# Reading a Nanobody Interface on a Helical, Charge-Mixed Target

How does a binder hold a surface where greasy patches lie among charges of both signs? The target is the CATRA-Associated Small Protein domain-containing protein from Lentzea. The site studied here spans helices and loops. Its nonpolar side chains call for close packing, its acids and arginines can attract or repel, and its polar groups lose water when covered. A nanobody must answer all three demands with three short loops, CDR1, CDR2 and CDR3.

The structures and the outcomes alike are computed; nothing here has been tested at the bench, so each effect on binding is a model's prediction. Numbering runs sequentially along each chain as shown. The starting design is the first working design, and a variant replaces it only when it is the better predicted binder.

Target: MVTIDPELVRDVAEKIQWFVDGRRTPNVWQRFDSALTAVGAAHGANDAAAMEQVLYELELLSRRVAEKQGQESAEEPPPKVRDRANELVHTLLPDDEQDE

Starting design: QVQLVETGGGLVQAGGSLRLSCAASGRTIRNYSMAWFRQAPGTEREFVALINFSGSTYYADSVKGRFVISRDNDKNMAYLQMNSLKSEDTAIYYCGATRDISAYLLREPENYDYWGQGTQVTVSS

A model of the two together, with the target as the first chain:
Amino acid sequence: MVTIDPELVRDVAEKIQWFVDGRRTPNVWQRFDSALTAVGAAHGANDAAAMEQVLYELELLSRRVAEKQGQESAEEPPPKVRDRANELVHTLLPDDEQDE
Amino acid sequence: QVQLVETGGGLVQAGGSLRLSCAASGRTIRNYSMAWFRQAPGTEREFVALINFSGSTYYADSVKGRFVISRDNDKNMAYLQMNSLKSEDTAIYYCGATRDISAYLLREPENYDYWGQGTQVTVSS
């Protein structure tokens, strides 16, 4: 039984959080939203290779954002994208109880 | 269920420094966003600083450059280093925690699931 490396899953979740904490162009939000769909599919299928590929694509997208920093068309995450990202991170990082 | 306890408040002269601590128990804060808010008498709870589970930080304009939020997941702690304190920083400071990740939502106190009891910071001239 193969499972996705928890550290890979956390890296993806951290990248998702990074995106929704900034202002991005509508084109970046569209590409990010597509990546969220791919993350959900990779996670649901327990597909480590797909998860690695989507992390790579998010990393590439984040570099394009840095190169275009300060564009006037940048906007906060659209509510639908923000809500999808939040829900996905909750799924990726379960809230386990800590022993007392 | 997450329990939060703030410590480190007190009386300090203007220009001085304090370090607030927020001790969490019940669950690890590793997957939580942590924030500090403050409330002076007769005002609403005001956003001060936020640190997401990934370590990204955000600050209210009034404290930028003076305050530093941080976290130590191994100790289940969040901190607020307050430097160059001013009389207008006098307030009860509250630590909050949530699983929500969006910094744009997390400046609003109603989006936090857990709160500490608060710790008083008083800045005298």

## CDR1 and CDR3 over the Helices

Q: The first variant carries two mutations, Met34Ile in CDR1 and Asp100Gln in CDR3. How does it compare with the starting design?

A: It outperforms the starting design in silico and becomes the working design. Met34 has no steady contact with the target, and neither does Ile34. Asp100 only brushes the target's Asn86 and His90, and Gln100 does the same. Elsewhere, the binder's Arg99 stops packing on the target's Asp95. The contacts do not explain the gain, and the two mutations are not separated.

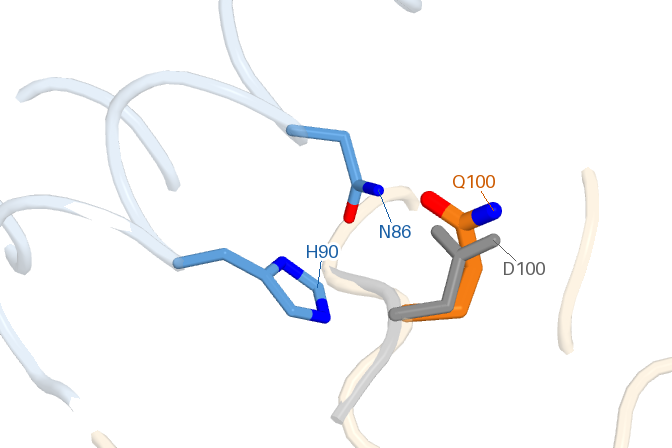
Asp100Gln beside the target's Asn86 and His90, with the old side chain gray, the new one orange and the target's residues blue. Throughout, dashed lines are the polar contacts of just the one model drawn; a bond that most other predictions lack is treated as absent in the text.

Q: Next come Ser33Arg in CDR1 and Ser102Thr in CDR3, made together. Does the working design tolerate them?

A: No, this variant is a far poorer predicted binder, and the working design stays. Before the change, Ser33 grazes the target's Gln17 and Ser102 packs on Arg82. Afterwards the model settles on no reliable pose, so there are no new contacts to read. A long, charged arginine may crowd a spot where a small serine fits, but the pair leaves the blame undivided.

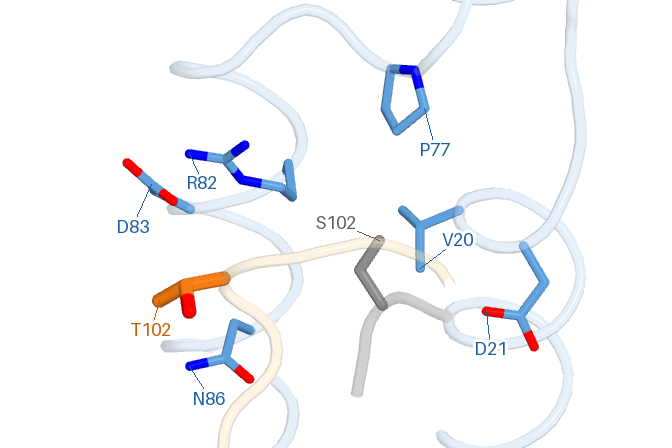
Ser102Thr laid onto the earlier design's pose, with the target's Val20, Asp21, Pro77, Arg82, Asp83 and Asn86.

Q: Now Asn31Tyr in CDR1 is paired with Ile101Gln in CDR3. What follows?

A: The variant underperforms by a wide margin in silico and is not kept. In the working design, Asn31 hydrogen-bonds to the target's Arg10 and packs on Leu93. Ile101 packs on Gln17, Val20, Ala85, Asn86 and Val89, while its backbone hydrogen-bonds to Gln17 and Asn86. No trustworthy pose emerges for the variant. Polar glutamine is probably a poor match for the nonpolar part of that pocket, though Asn31Tyr could also be at fault.

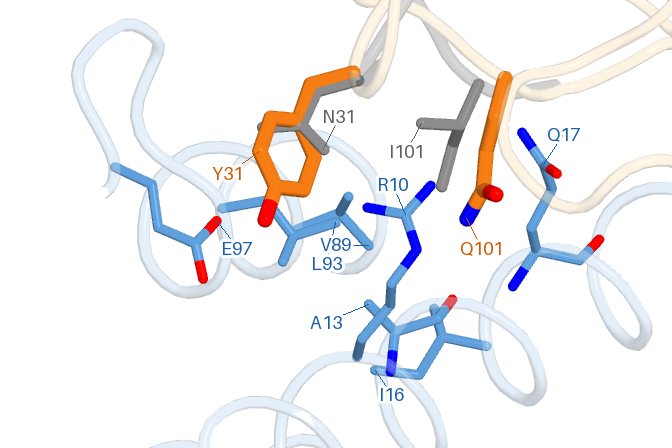
Ile101Gln and Asn31Tyr laid onto the earlier design's pose, with the target's Arg10, Ala13, Ile16, Gln17, Val89, Leu93 and Glu97.

## CDR1 beside Arg10 and Asp95

Q: Tyr32Glu is a single mutation in CDR1. How does it fare?

A: It is a far poorer predicted binder than the working design, which remains in place. Tyr32 hydrogen-bonds to the target's Asp95. With Glu32 the model finds no dependable pose. The likely reason is charge: a second acid beside Asp95 should be repelled.

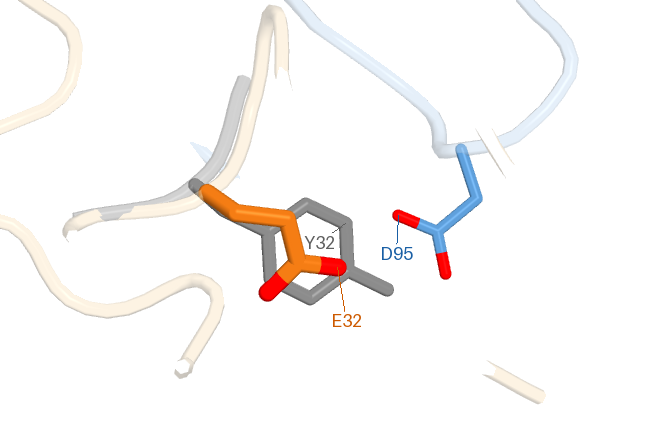
Tyr32Glu laid onto the earlier design's pose, with the target's Asp95.

Q: Arg30Lys, also in CDR1, exchanges one positive side chain for another. Is there a difference?

A: Almost none: the variant performs on a par with the working design in silico and is not carried forward. The backbone of residue 30 hydrogen-bonds to the target's Arg10 before and after. Arg30 also places its like charge close to Arg10, a feature no longer seen with Lys30. Since the shared hydrogen bond comes from the backbone, it plausibly survives a change of side chain.

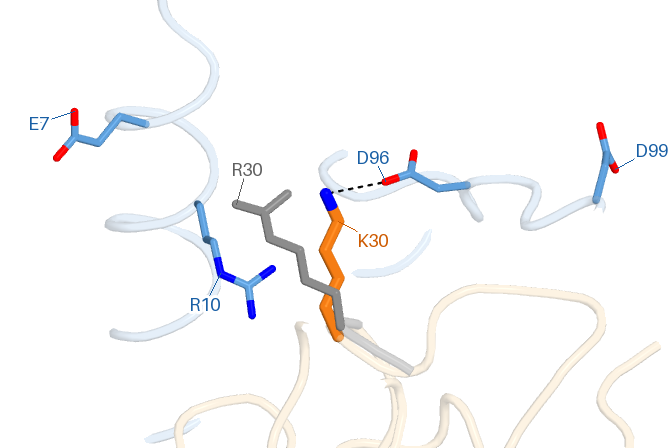
Arg30Lys with the target's Glu7, Arg10, Asp96 and Asp99.

Q: What does Asn31Phe do when it is the only mutation?

A: It leaves a far poorer predicted binder, so Asn31 stays. The hydrogen bond from Asn31 to the target's Arg10 disappears. Phe31 packs on Arg10 and Leu93 instead, but Arg30 loses its backbone hydrogen bond to Arg10 and Phe53 no longer packs on Ala13. It seems that added aromatic bulk does not make up for the lost polar contact.

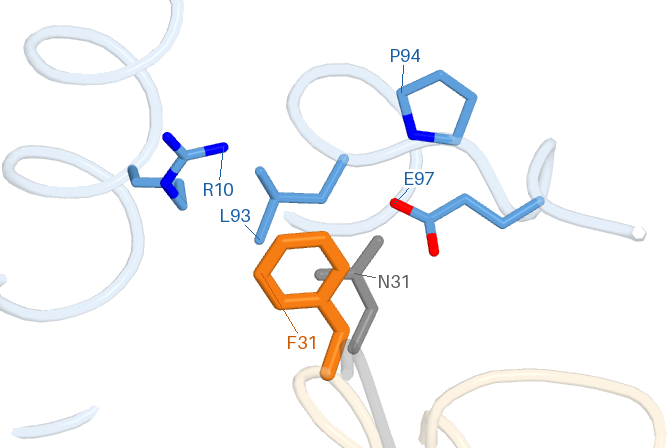
Asn31Phe with the target's Arg10, Leu93, Pro94 and Glu97.

Q: And Asn31Pro, at the same CDR1 position?

A: This variant underperforms in silico, plainly though less severely than the phenylalanine one, and is set aside. Pro31 only grazes the target's Leu93 and Asp95, and the hydrogen bond to Arg10 is gone. Arg30 loses its backbone hydrogen bond to Arg10 as well. New contacts appear at the edge, where the backbone of Thr28 bonds with that of Asp96, and Asn76 hydrogen-bonds to and packs on Gln98. They do not appear to compensate for proline's lack of a polar side chain.

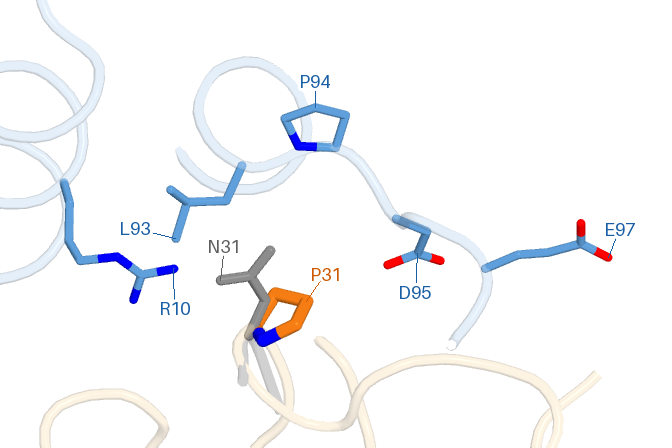
Asn31Pro with the target's Arg10, Leu93, Pro94, Asp95 and Glu97.

Q: Tyr32Phe removes only a hydroxyl from the CDR1 tyrosine. Does that matter?

A: Hardly: the variant is about an equal predicted binder, and the working design is unchanged. The hydrogen bond to the target's Asp95 vanishes, and Phe32 makes no steady contact. That bond therefore seems to add little to the prediction, which makes the negative charge, rather than the lost bond, the likelier problem with Glu32.

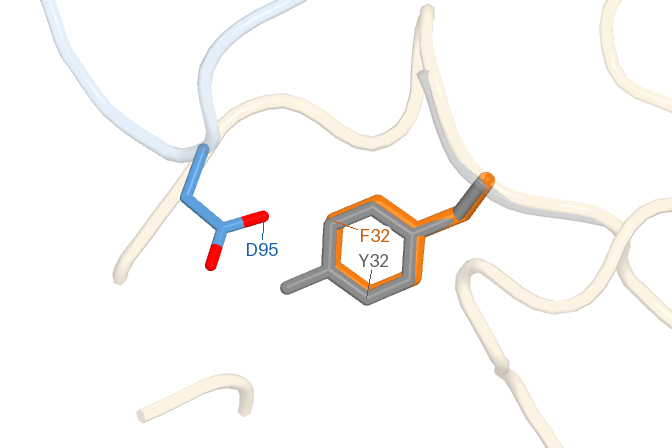
Tyr32Phe with the target's Asp95.

## CDR2 and CDR3 along Gln17, Asp21 and Arg82

Q: Asn52Gln lengthens a CDR2 side chain while keeping its amide. What is the result?

A: The variant outperforms the working design in silico and takes its place. Both Asn52 and Gln52 hydrogen-bond to the target's Gln17 and Asp21 and pack on Gln17. The longer side chain may reach these partners more comfortably, but the unchanged contacts do not show it.

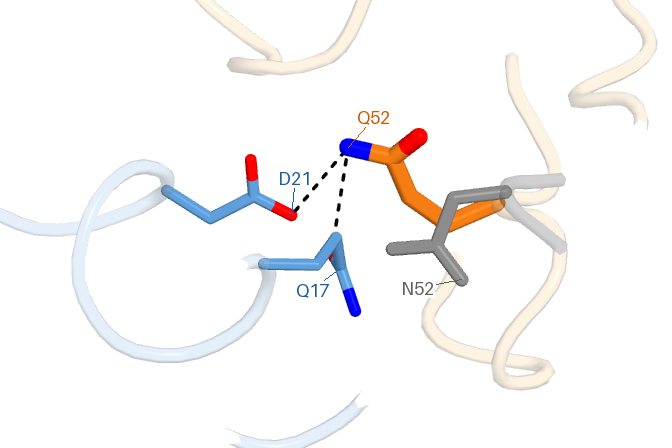
Asn52Gln with the target's Gln17 and Asp21.

Q: Ser56Ile in CDR2 and Ser102Arg in CDR3 are introduced together. How does the new working design take them?

A: Badly: this is a far poorer predicted binder and is dropped. Ser56 merely touches the target's Gln17. Ser102 hydrogen-bonds to the backbone of Val20 and packs on Val20 and Arg82. The variant yields no pose worth trusting. Arg102 would bring positive charge towards Arg82, a plausible source of repulsion, but Ser56Ile is not ruled out.

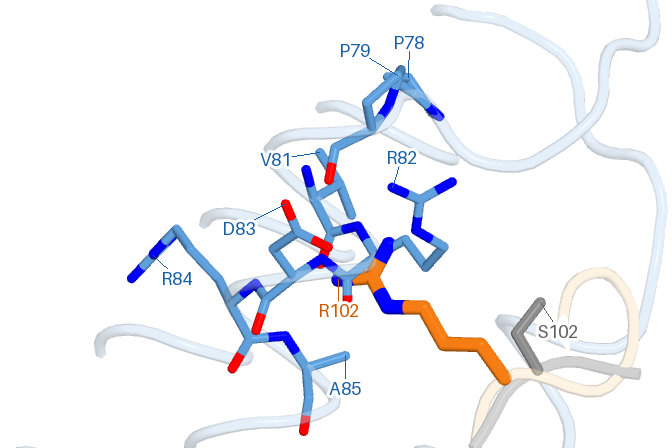
Ser102Arg laid onto the earlier design's pose, with the target's Pro78, Pro79, Val81, Arg82, Asp83, Arg84 and Ala85.

Q: Three neighbors in CDR3 now change at once: Ser102Gly, Ala103Thr and Tyr104Leu. What becomes of the interface?

A: The variant underperforms heavily in silico, and the working design stands. Gly102 keeps only faint contact with the target's Val20 and Asp21. Thr103 still packs on Asp21 but loses the backbone hydrogen bond that Ala103 makes to it. Leu104 packs on Glu76 alone, whereas Tyr104 also covers Asp21, Gly22 and Pro77. Gln52 gives up its hydrogen bond to Gln17 too. Smaller side chains at 102 and 104 probably leave surface uncovered, though no single change can be blamed.

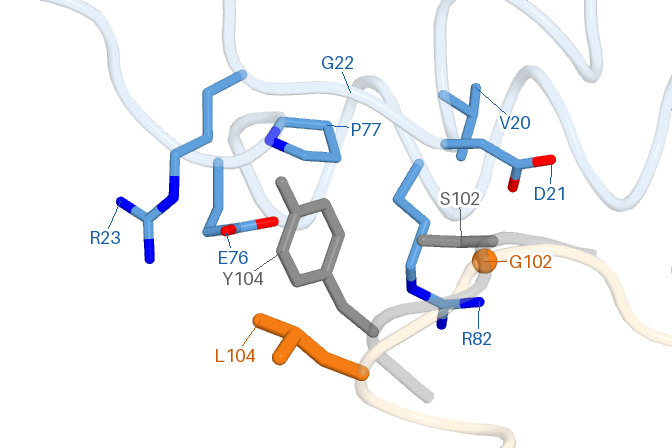
Tyr104Leu and Ser102Gly with the target's Val20, Asp21, Gly22, Arg23, Glu76, Pro77 and Arg82.

Q: Another triple variant joins Tyr58Trp in CDR2 to Leu106Asn and Glu110Lys in CDR3. Better or worse?

A: It is a better predicted binder and becomes the working design. Trp58 packs on the target's Asp21 as Tyr58 does, but without the tyrosine's hydrogen bond. Positions 106 and 110 make no steady contact before or after. The backbone of Ile101 gains a hydrogen bond to Gln17, while Tyr32 loses one to Asp95 and Ser102 loses one to the backbone of Val20. This mixed balance does not account for the gain, and the credit cannot be divided.

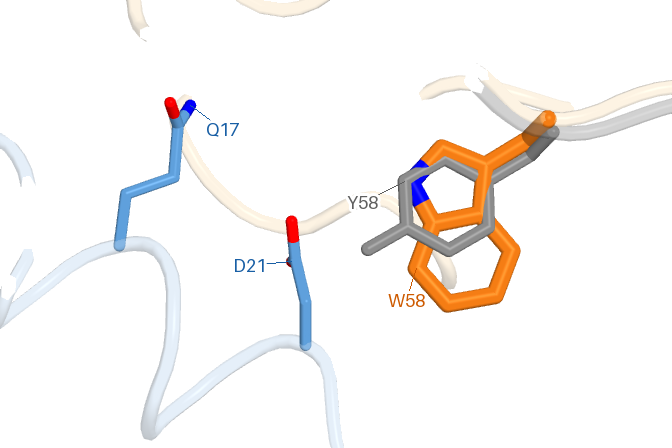
Tyr58Trp with the target's Gln17 and Asp21.

## From the Acidic Loop Back to the Helices

Q: Tyr32Lys in CDR1 sets a positive charge near an acid, and Leu105Phe in CDR3 comes with it. Does the pair help?

A: It does not; the variant is a poorer predicted binder and is not adopted. Tyr32 now just touches the target's Asp95, and Lys32 forms a salt bridge with it. Phe105 packs on Arg82, as Leu105 does. The cost of stripping water from two charges may cancel the salt bridge's benefit, but the fault could lie with Phe105.

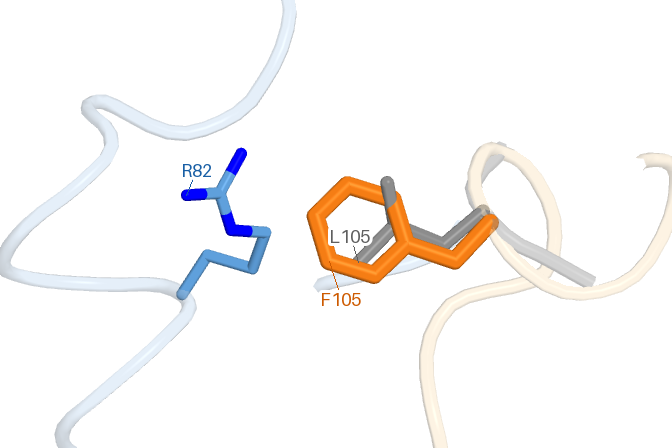
Leu105Phe with the target's Arg82.

Q: What if Gly26His and Arg27Asn alter the start of CDR1?

A: The variant matches the working design in silico, so nothing is carried forward. Gly26 makes a backbone-to-backbone hydrogen bond with the target's Gln98, whereas His26 only brushes Glu97, Gln98 and Asp99. Arg27 packs on Asp95 and Glu97; Asn27 instead hydrogen-bonds to the backbone of Asp96. Tyr32 regains its hydrogen bond to Asp95 and packs there. Losses and gains seem to offset each other.

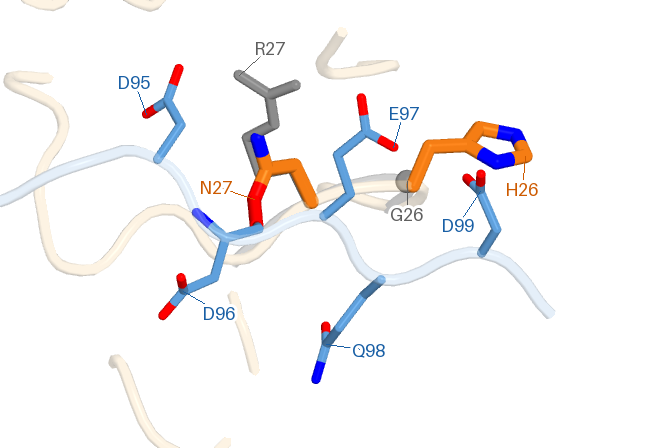
Arg27Asn and Gly26His with the target's Asp95, Asp96, Glu97, Gln98 and Asp99.

Q: Gly26Leu in CDR1, Phe53Leu in CDR2 and Ser102Ala in CDR3 form the next variant. How does it score against the working design?

A: It is a far poorer predicted binder and goes no further. Phe53 packs on the target's Ala13, Glu14, Gln17, Val89 and Leu93; Leu53 packs on Gln17 alone, though its backbone still hydrogen-bonds to Arg10. Leu26 pairs its backbone with Asp99 instead of Gln98, and Ala102 still packs on Arg82. Tyr32 gains contact with Asp95 and Tyr104 a hydrogen bond to Arg82, but Ala103 and Tyr104 stop packing on Asp21. The smaller Leu53 is a likely contributor, not a proven cause.

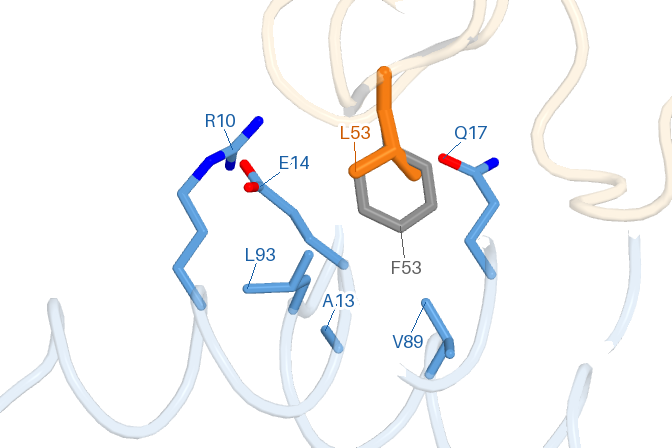
Phe53Leu with the target's Arg10, Ala13, Glu14, Gln17, Val89 and Leu93.

Q: Gln52Leu in CDR2 is combined with Ile101Leu in CDR3. Can leucine serve at both places?

A: Not according to the model: the variant underperforms by a large margin in silico, and the working design holds. Leu52 still packs on the target's Gln17 but loses the hydrogen bond to Asp21. Leu101 keeps the backbone hydrogen bonds to Gln17 and Asn86 and the packing on Val20, Ala85, Asn86 and Val89, and adds packing on Gln17. Tyr32 also gains a hydrogen bond to Asp95. A nonpolar side chain beside Asp21 is the clearest visible loss, but the pairing keeps the cause open.

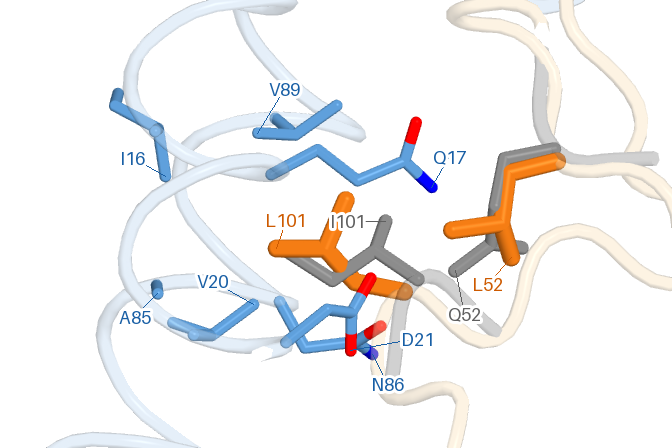
Ile101Leu and Gln52Leu with the target's Ile16, Gln17, Val20, Asp21, Ala85, Asn86 and Val89.

Q: Lastly, Ser54Thr in CDR2 is made with Tyr104Gly in CDR3. What does the loss of a whole aromatic side chain cost?

A: Little, it appears, since the variant is about as good a predicted binder; the working design is retained. Thr54 packs on the target's Glu14 and Gln17 and keeps a hydrogen bond to Gln17, but not the backbone one. Gly104 makes no steady contact, giving up Asp21, Gly22, Glu76 and Pro77. Arg27 also stops packing on Glu97, and Phe53 loses its backbone hydrogen bond to Arg10 and its packing on Ala13. Either Tyr104 contributes little to the prediction or Thr54 offsets its loss.

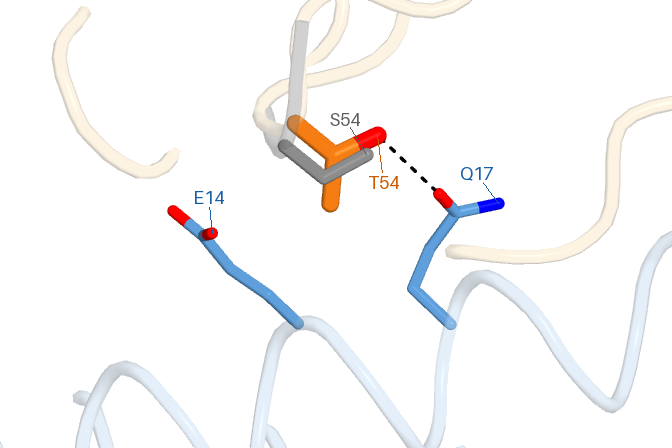
Ser54Thr with the target's Glu14 and Gln17.

## The Whole Interface

The best design overall is the variant that brought in Trp58, Asn106 and Lys110. It also carries Ile34, Gln52 and Gln100, and it is a far better predicted binder than the starting design.

Final design: QVQLVETGGGLVQAGGSLRLSCAASGRTIRNYSIAWFRQAPGTEREFVALIQFSGSTWYADSVKGRFVISRDNDKNMAYLQMNSLKSEDTAIYYCGATRQISAYLNREPKNYDYWGQGTQVTVSS

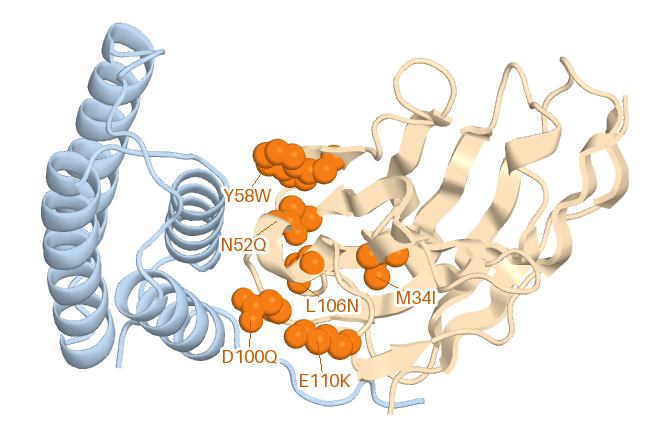
The whole final complex, with the target pale blue, the binder pale orange and the side chains that differ from the start as orange spheres.

What does this target want from a binder? Near its Arg10 and Leu93, the predictions favor a small polar side chain, Asn31: phenylalanine and proline each do worse there alone. Beside Asp95, position 32 appears to want a neutral aromatic, with or without the hydroxyl. Glutamate is strongly disfavored, and lysine gains a salt bridge without a better result, though only in a pair. At position 30, arginine and lysine serve about equally.

In CDR2, Gln52 is the best-supported choice, since it improves on asparagine by itself; its amide meets Gln17 and Asp21, and leucine appears only in a failing pair. Phe53 offers broad nonpolar packing over Ala13, Val89 and Leu93, and the one variant that trims it does far worse, with other changes present. Trp58 is favored as part of a successful group.

In CDR3, Ile101 fills the pocket around Val20, Ala85 and Val89. Variants with glutamine or leucine there fail, always with a partner mutation. Ser102 is the cautious choice beside Arg82, because every variant that changes it does far worse, though never alone. Tyr104 looks more negotiable, given that glycine is tolerated alongside Thr54.

Overall, the predictions favor keeping the nonpolar packing of Phe53 and Ile101, placing neutral polar groups at 31 and 52, and avoiding acids near Asp95. A new contact, even a salt bridge, is no guarantee of a better predicted binder.